Engineer: The target is the conjugal transfer protein TraJ from Alphaproteobacteria: MKASNVDRKRPIKVYVNDEDRARIEAAAEATRLTLSDFMRSVALNVRIKSAYDLEAVRALAKVNGDLGRLGGLLKMWLADSPGVGAREGDVQQLLEEIRTTAAEVREGMQRV

The starting minibinder is: DSAEIRRLSKKLFRRLASRLKIIVRHRKRAGDSDGVADFEETIDSSLAAAEAVDKMPIDLLAKIMEVILGFFDDIISV

In silico complex, binder last:
Amino acid sequence: MKASNVDRKRPIKVYVNDEDRARIEAAAEATRLTLSDFMRSVALNVRIKSAYDLEAVRALAKVNGDLGRLGGLLKMWLADSPGVGAREGDVQQLLEEIRTTAAEVREGMQRV
Amino acid sequence: DSAEIRRLSKKLFRRLASRLKIIVRHRKRAGDSDGVADFEETIDSSLAAAEAVDKMPIDLLAKIMEVILGFFDDIISV
Repeated sequence: MKASNVDRKRPIKVYVNDEDRARIEAAAEATRLTLSDFMRSVALNVRIKSAYDLEAVRALAKVNGDLGRLGGLLKMWLADSPGVGAREGDVQQLLEEIRTTAAEVREGMQRV
Repeated sequence: DSAEIRRLSKKLFRRLASRLKIIVRHRKRAGDSDGVADFEETIDSSLAAAEAVDKMPIDLLAKIMEVILGFFDDIISV
């Protein structure tokens, strides 16, 4: 949900301890929303949310960070020791299988 | 529908973990341990992500998956 006429003179204040602030900030970052947009979206659209939803967001955010490192490591392994310890065929099969499955996921999401 | 998106997302993360296990196994047999711990962490994170797919609302899952699929595109283009 986008807010086009935000009234900056009348904010809603939310008091949170340090732990809750960190969890809320991580959830907003994982969804690529500003903190304000995240809080407003949740408040207007949430029916009931459990701590499990925040844990799930953290798990997916961790995969996101890990994928950045994985890409770099794969490039290093292929460049440093082609054919030694990391077979080009196995890497190519990884990439092809991921490409195929990612396309299936995207296709399913576009129908929503 | 939402069940299909959840199934496909879990399939993606499980396939990632399975293929990474194969690569890590071959790397270890060659005696090269550089980066193996990072791949093993990614394997664990991928399996945890597969479990997380069922625990969030479908509209939030779809937004997060778009971000993750963007990173897969970056890796695939290598």

Analyst: All the structures and effects here are computed rather than measured, with each design judged at its predicted binding interface.

Engineer: In the first round, are the binder substitutions Ser45→Glu and Gly70→Trp expected to increase affinity for the target?

Analyst: No; a decrease is expected. In the binder's second helix, Ser45 packs against target Val63 and hydrogen-bonds to target Asp66, while binder Gly70 only grazes target Arg106. The variant has no reliable pose, so its contacts are unknown. Glutamate may be repelled by the aspartate, but the added bulk of tryptophan could also be responsible.

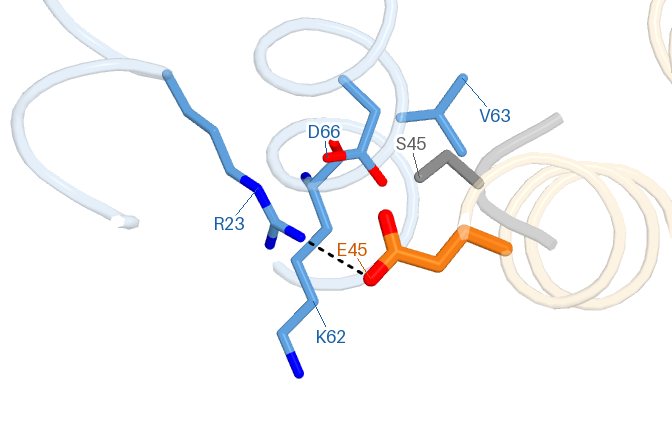
Ser45→Glu near target Lys62, Val63 and Asp66, with the old side chain in gray, the new one in orange and target residues in blue. Throughout, dashed lines are the polar contacts of just the one model drawn; only those that persist from model to model count as bonds in the text.

Engineer: Do His26→Arg and Met65→Phe leave affinity intact?

Analyst: No, predicted affinity drops. Binder His26 rests against target Arg87 and hydrogen-bonds to target Asp90, and binder Met65 touches target Met109. The new complex is too uncertain to read. Placing one arginine beside another may cause repulsion, though the two substitutions can't be separated.

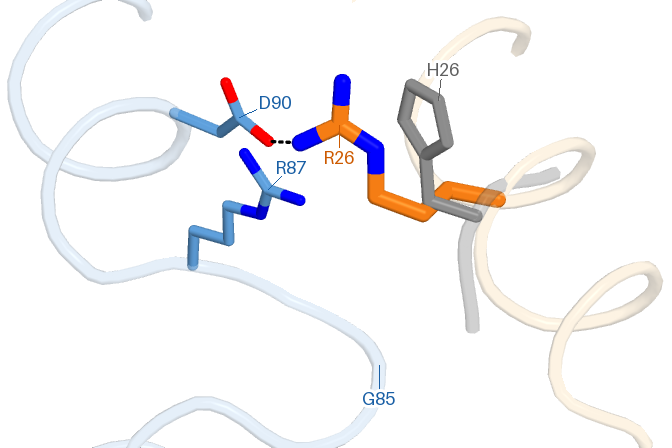
His26→Arg beside target Gly85, Arg87 and Asp90.

Engineer: What's the effect of Phe71→Ile on binding?

Analyst: Neutral, as modelled. From the binder's third helix, either side chain packs against target Asn64 and Leu67. That suggests the aromatic ring is dispensable here.

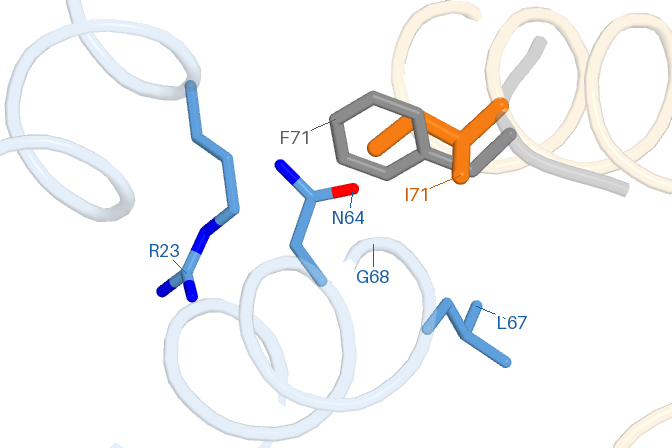
Phe71→Ile with target Asn64, Leu67 and Gly68.

Engineer: Is the effect of Asp38→Lys with Leu69→Gln positive, negative, or null?

Analyst: Negative, by prediction. Binder Asp38 touches target Leu73, and binder Leu69 nestles among target Ala102, Val105 and Arg106. No dependable placement emerges for the variant. A polar amide plausibly suits that largely nonpolar patch less than leucine does, although the charge reversal may matter too.

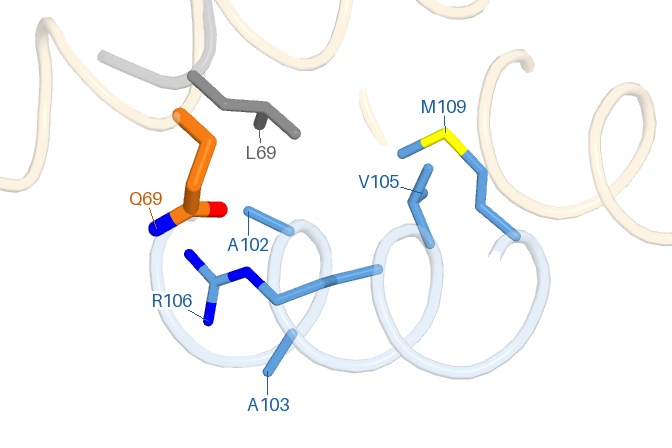
Leu69→Gln among target Ala102, Val105 and Arg106.

Engineer: Evaluate the effect of Ser45→Trp and Ile76→Tyr on affinity.

Analyst: Computed affinity decreases. Tryptophan removes the hydroxyl that bonds to target Asp66, and tyrosine replaces a compact side chain lying against target Ile98 and Arg99. Either ring might crowd the interface, but the variant's pose is too doubtful to confirm it.

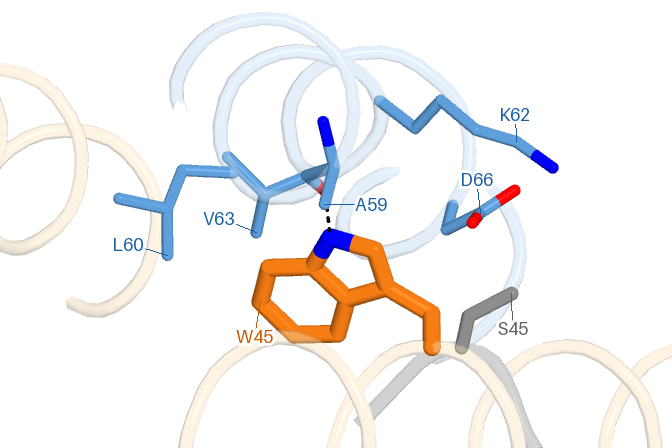
Ser45→Trp near target Lys62, Val63 and Asp66.

Engineer: Are Met56→Ser and Phe71→Tyr expected to increase affinity?

Analyst: No; a large decrease is expected. Met56, in a binder loop, covers target Ala56, Val57 and Leu60. Serine offers little nonpolar surface for that patch, and tyrosine lengthens the ring beside target Asn64 and Leu67. Either could hurt, and without a trustworthy pose the cause stays open.

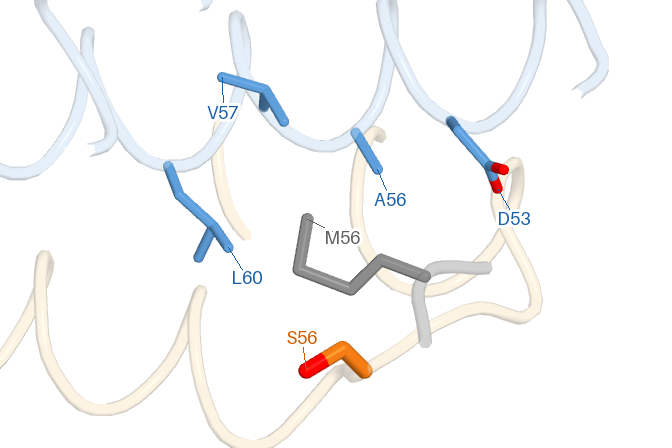
Met56→Ser near target Ala56, Val57 and Leu60, with the variant laid onto the earlier design's pose.

Engineer: Does Ile64→Leu leave affinity intact?

Analyst: Yes, predicted affinity is intact. This third-helix position loses contact with target Thr31 but stays against target Leu60, which seems to accept either hydrophobic shape. The starting design remains the current lead.

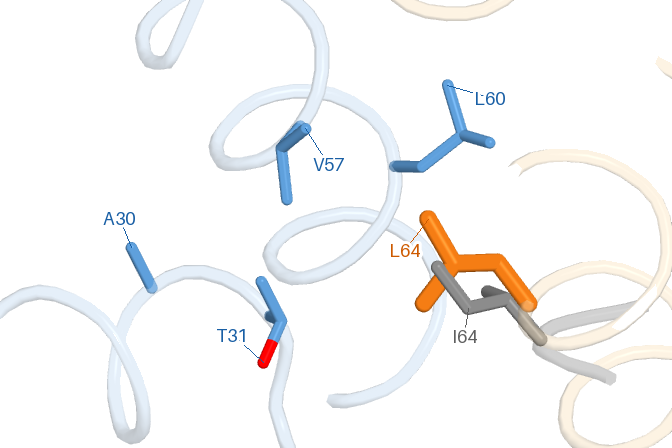
Ile64→Leu with target Thr31, Val57 and Leu60.

Engineer: What do Ile5→Phe and Arg27→Lys do for binding?

Analyst: Positive, the prediction says, and both enter the current lead. In the binder's first helix, Phe5 keeps the contacts with target Gly108, Met109 and Val112 and also reaches target Val105. Binder Lys27 stays on target Trp77 but gives up arginine's contact with target Gly85, including a backbone hydrogen bond. Fuller coverage of the hydrophobic patch by the ring is a plausible reason, though neither substitution appears alone.

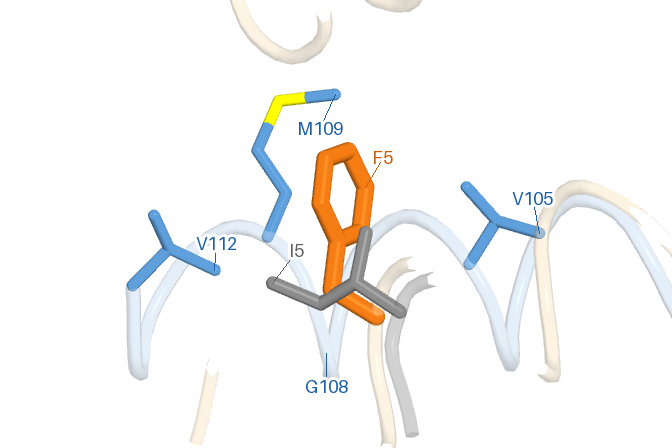
Ile5→Phe against target Val105, Gly108, Met109 and Val112.

Engineer: Is the effect of Leu8→Tyr with Arg19→Tyr positive, negative, or null?

Analyst: Negative, as computed. Binder Tyr8 meets target Glu104 and Val105, as leucine does. Binder Arg19 hydrogen-bonds to target Gln93 and lies along target Leu94 and Glu97, whereas tyrosine sits against target Leu94, Leu95 and Ile98. Nearby, binder Leu20 and Ile23 lose some packing. Trading polar partners for hydrophobic ones may unsettle this stretch of the first helix.

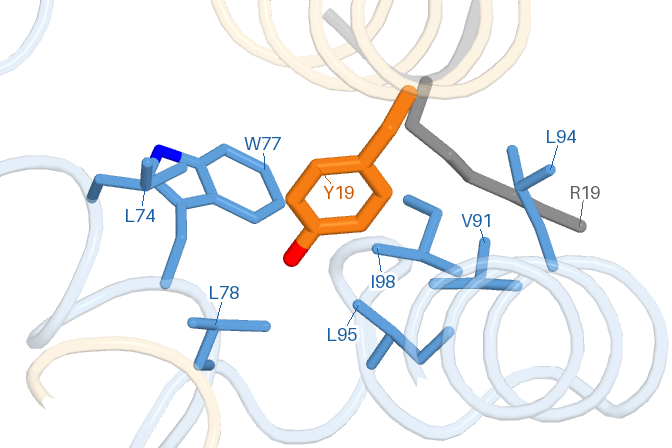
Arg19→Tyr near target Leu94, Leu95 and Ile98, with the old binder laid onto the new pose.

Engineer: Evaluate the effect of Phe71→Thr on affinity.

Analyst: Predicted affinity increases greatly, and the substitution joins the current lead. Before the change, the ring contacts target Leu67 and Gly68. Threonine still meets the leucine and adds a hydrogen bond to target Asn64, while binder Leu16 gains contact with target Leu67. Isoleucine, also branched and smaller than phenylalanine, is neutral in the starting design, so the likely advantage is a hydroxyl held close to the backbone, where it can pair with the asparagine's amide.

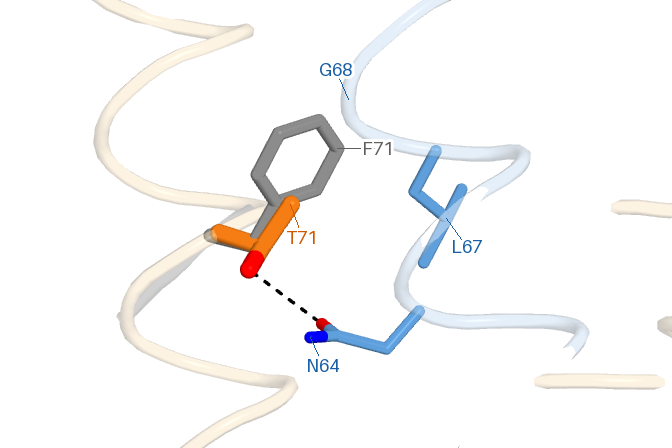
Phe71→Thr beside target Asn64, Leu67 and Gly68.

Engineer: Are Leu8→Arg and Pro57→Ile expected to increase affinity?

Analyst: No; a steep decrease is expected. Arginine hardly reaches target Glu104 and Val105, where leucine packs. In the binder's loop, Pro57 rests on target Ala51 and Tyr52, but isoleucine finds no lasting partner. Binder Lys11 also loses its salt bridge to target Glu104. The interface appears to loosen in both regions.

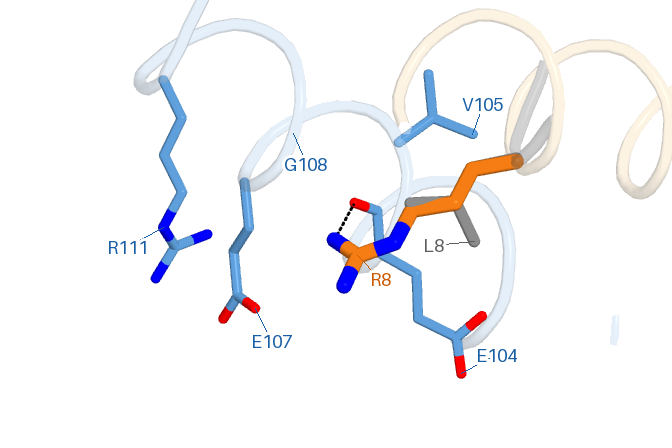
Leu8→Arg near target Glu104 and Val105, with the old binder laid onto the new pose.

Engineer: Do Lys11→Leu and Ile64→Thr leave affinity intact?

Analyst: No, modelled affinity drops. Leucine cannot form lysine's salt bridge with target Glu104 and only brushes target Thr101. Threonine still touches target Leu60, but with less nonpolar surface than isoleucine. Either loss could outweigh the polar contacts gained elsewhere.

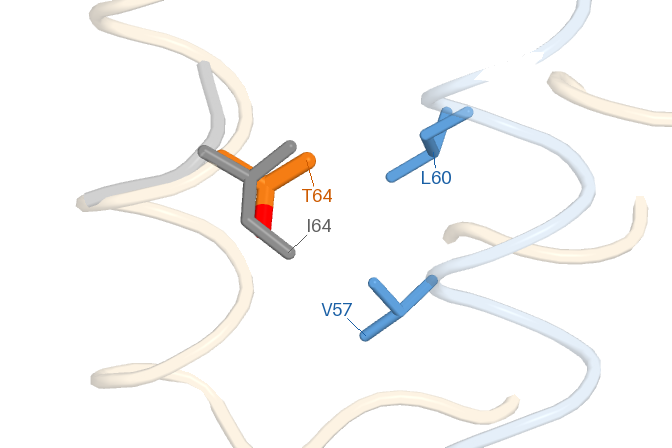
Ile64→Thr with target Val57 and Leu60.

Engineer: What's the effect of Lys27→Arg with Asp34→Glu?

Analyst: Negative, by prediction. Both basic residues lie against target Trp77, and both acidic ones, in a binder loop, scarcely touch it. Some packing slips elsewhere, including binder His26 against target Asp90, but the contacts don't clearly explain the result.

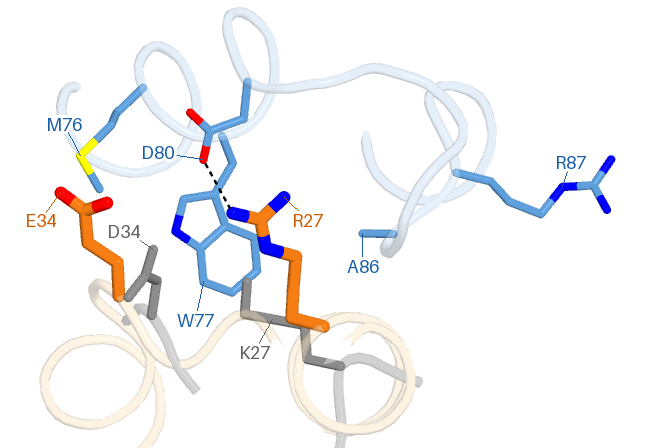
Lys27→Arg and Asp34→Glu near target Trp77, Ala86 and Arg87.

Engineer: Is the effect of Ser45→Ala with Ala52→Trp positive, negative, or null?

Analyst: Strongly negative, as modelled. Binder Ala45 keeps contact with target Val63 but loses the hydrogen bond to target Asp66. Binder Ala52 sits on target Ala56, whereas tryptophan spreads over target Tyr52, Glu55 and Ala59, and the adjoining binder loop sheds some packing. The missing hydroxyl, the extra bulk or both may be responsible.

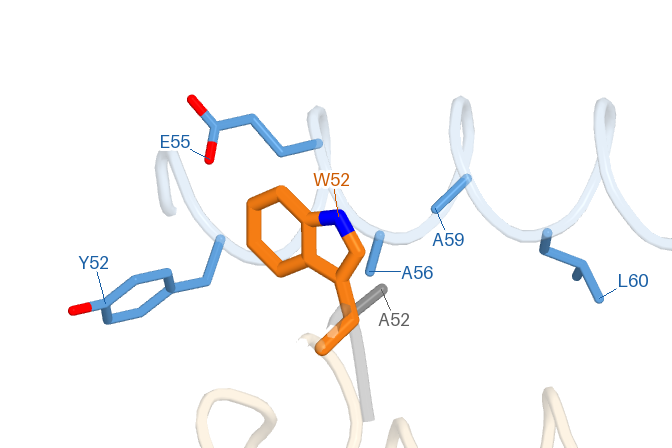
Ala52→Trp among target Tyr52, Glu55, Ala56 and Ala59.

Engineer: Evaluate the effect of Arg19→Met and Ala49→Tyr.

Analyst: Computed affinity decreases sharply. Methionine leaves target Gln93 and Glu97 for a hydrophobic cluster of target Leu74, Leu94, Leu95 and Ile98. Where alanine touches only target Val63, tyrosine bonds to that residue's backbone and also meets target Ala59, Leu60 and Lys62. Meanwhile, binder Ile23 loses packing and binder His26 loses its hydrogen bond to target Asp90. The new contacts may come at the expense of the overall fit.

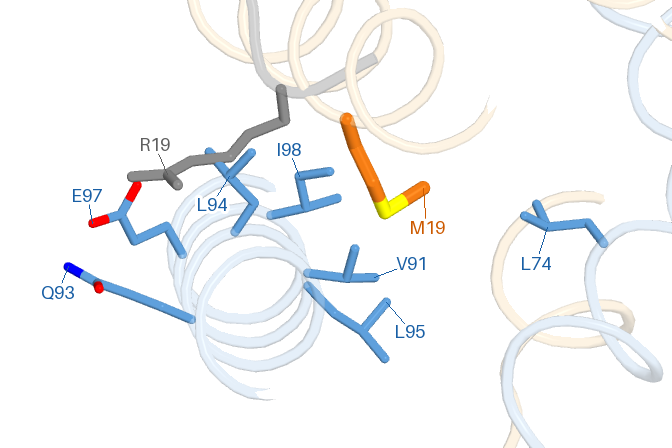
Arg19→Met with target Leu74, Gln93, Leu94, Glu97 and Ile98.

Engineer: Are Leu60→Met and Val78→Gln expected to increase affinity?

Analyst: No; no change is expected. Binder position 60 stays against target Tyr52, and the binder's last residue stays against target Lys75. Both sites seem tolerant of these exchanges, and the current lead stands.

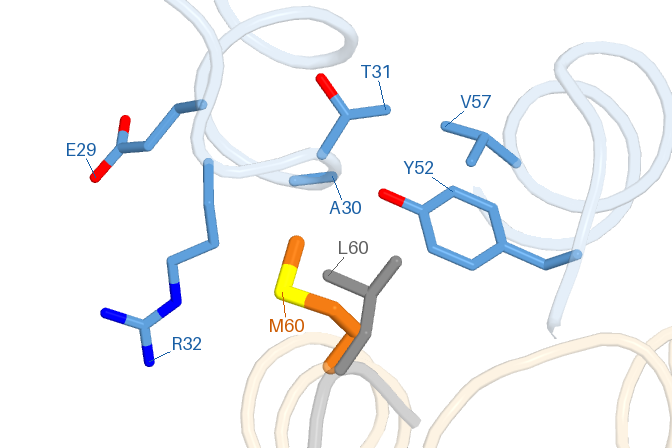
Binder Leu60→Met near target Thr31, Tyr52 and Val57.

Engineer: Does Met56→Thr leave affinity intact?

Analyst: Yes, predicted affinity holds, though the substitution isn't carried forward. Methionine spans target Tyr52, Ala56, Val57 and Leu60, while threonine keeps only the leucine. Methionine's reach therefore seems unnecessary, which cautions against blaming shortening alone for the earlier round with serine.

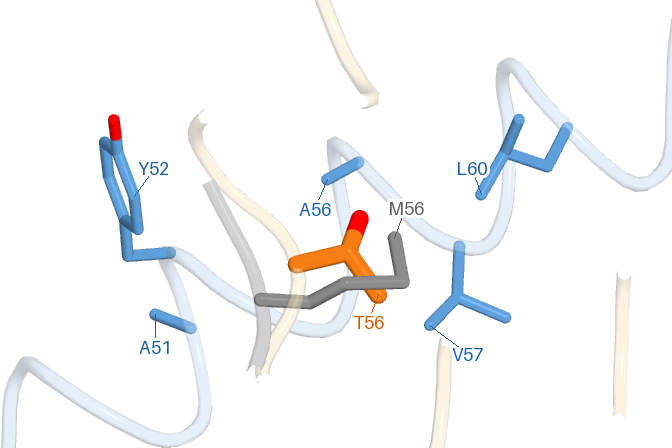
Met56→Thr beside target Tyr52, Ala56, Val57 and Leu60.

Engineer: What's the effect of Asp1→Ser with Leu16→Thr?

Analyst: Positive, as predicted, and both enter the current lead. The binder's first residue only skims target Arg111 and Val112 either way. Binder Leu16 packs against target Leu67 and Ile98, which threonine hardly touches. Elsewhere, binder Leu12 gains target Ala102, binder Leu20 gains target Leu94, and binder Arg19 forms a salt bridge with target Glu97, although binder His26 and Lys27 lose contacts. A smaller side chain may let the helix settle differently, but removing the aspartate could contribute too.

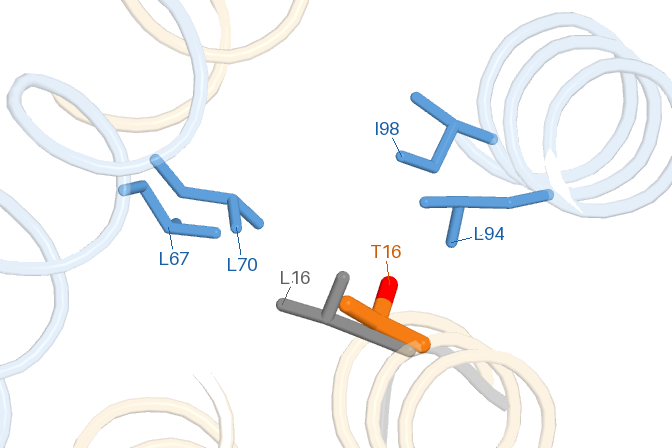
Leu16→Thr among target Leu67, Leu70, Leu94 and Ile98.

Engineer: Which design comes out best overall?

Analyst: The one carrying Asp1→Ser, Ile5→Phe, Leu16→Thr, Arg27→Lys and Phe71→Thr. It is predicted to bind far better than the start, with a confidently modelled interface.

Its sequence is: SSAEFRRLSKKLFRRTASRLKIIVRHKKRAGDSDGVADFEETIDSSLAAAEAVDKMPIDLLAKIMEVILGTFDDIISV

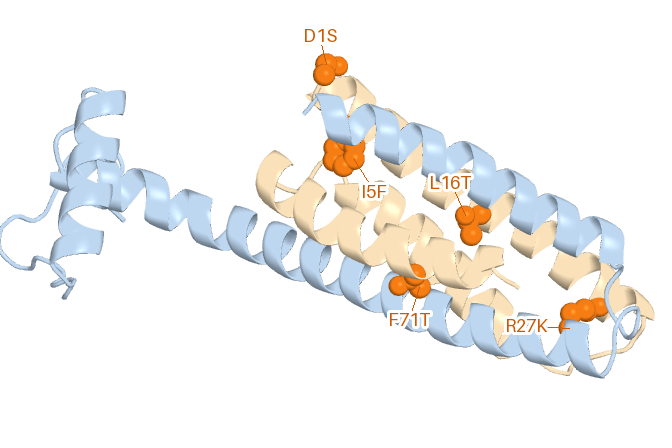
The whole final complex, with the target in pale blue, the binder in pale orange and the side chains that differ from the start as orange spheres.

Engineer: What does this target want from a binder?

Analyst: The predictions favor broad hydrophobic contact along the target's helices, with a few well-placed polar partners. Binder Phe5, Leu8, Leu12 and Leu69 gather around target Val105. Binder Leu20 and Ile23 cover target Leu94, binder Phe72 and Ile76 meet target Ile98, and binder Phe13, Ile64 and Ile68 meet target Leu60.

The clearest preference is for threonine at binder position 71, hydrogen-bonding to target Asn64. Paired substitutions give weaker support for phenylalanine at binder position 5, threonine at 16 and lysine at 27. With the same caveat, the predictions favor keeping binder Ser45 for target Asp66, binder Lys11 for target Glu104, and binder Arg19 for target Gln93 and Glu97.

They disfavor designs with large rings at binder positions 45, 49 and 52, with charged or polar replacements for binder Leu8 and Leu69, or with hydrophobic replacements for binder Lys11 and Arg19, though each of those comes with a second substitution. Extra contacts alone don't raise predicted affinity, so what the neighboring residues gain or lose deserves as much attention as the new side chain.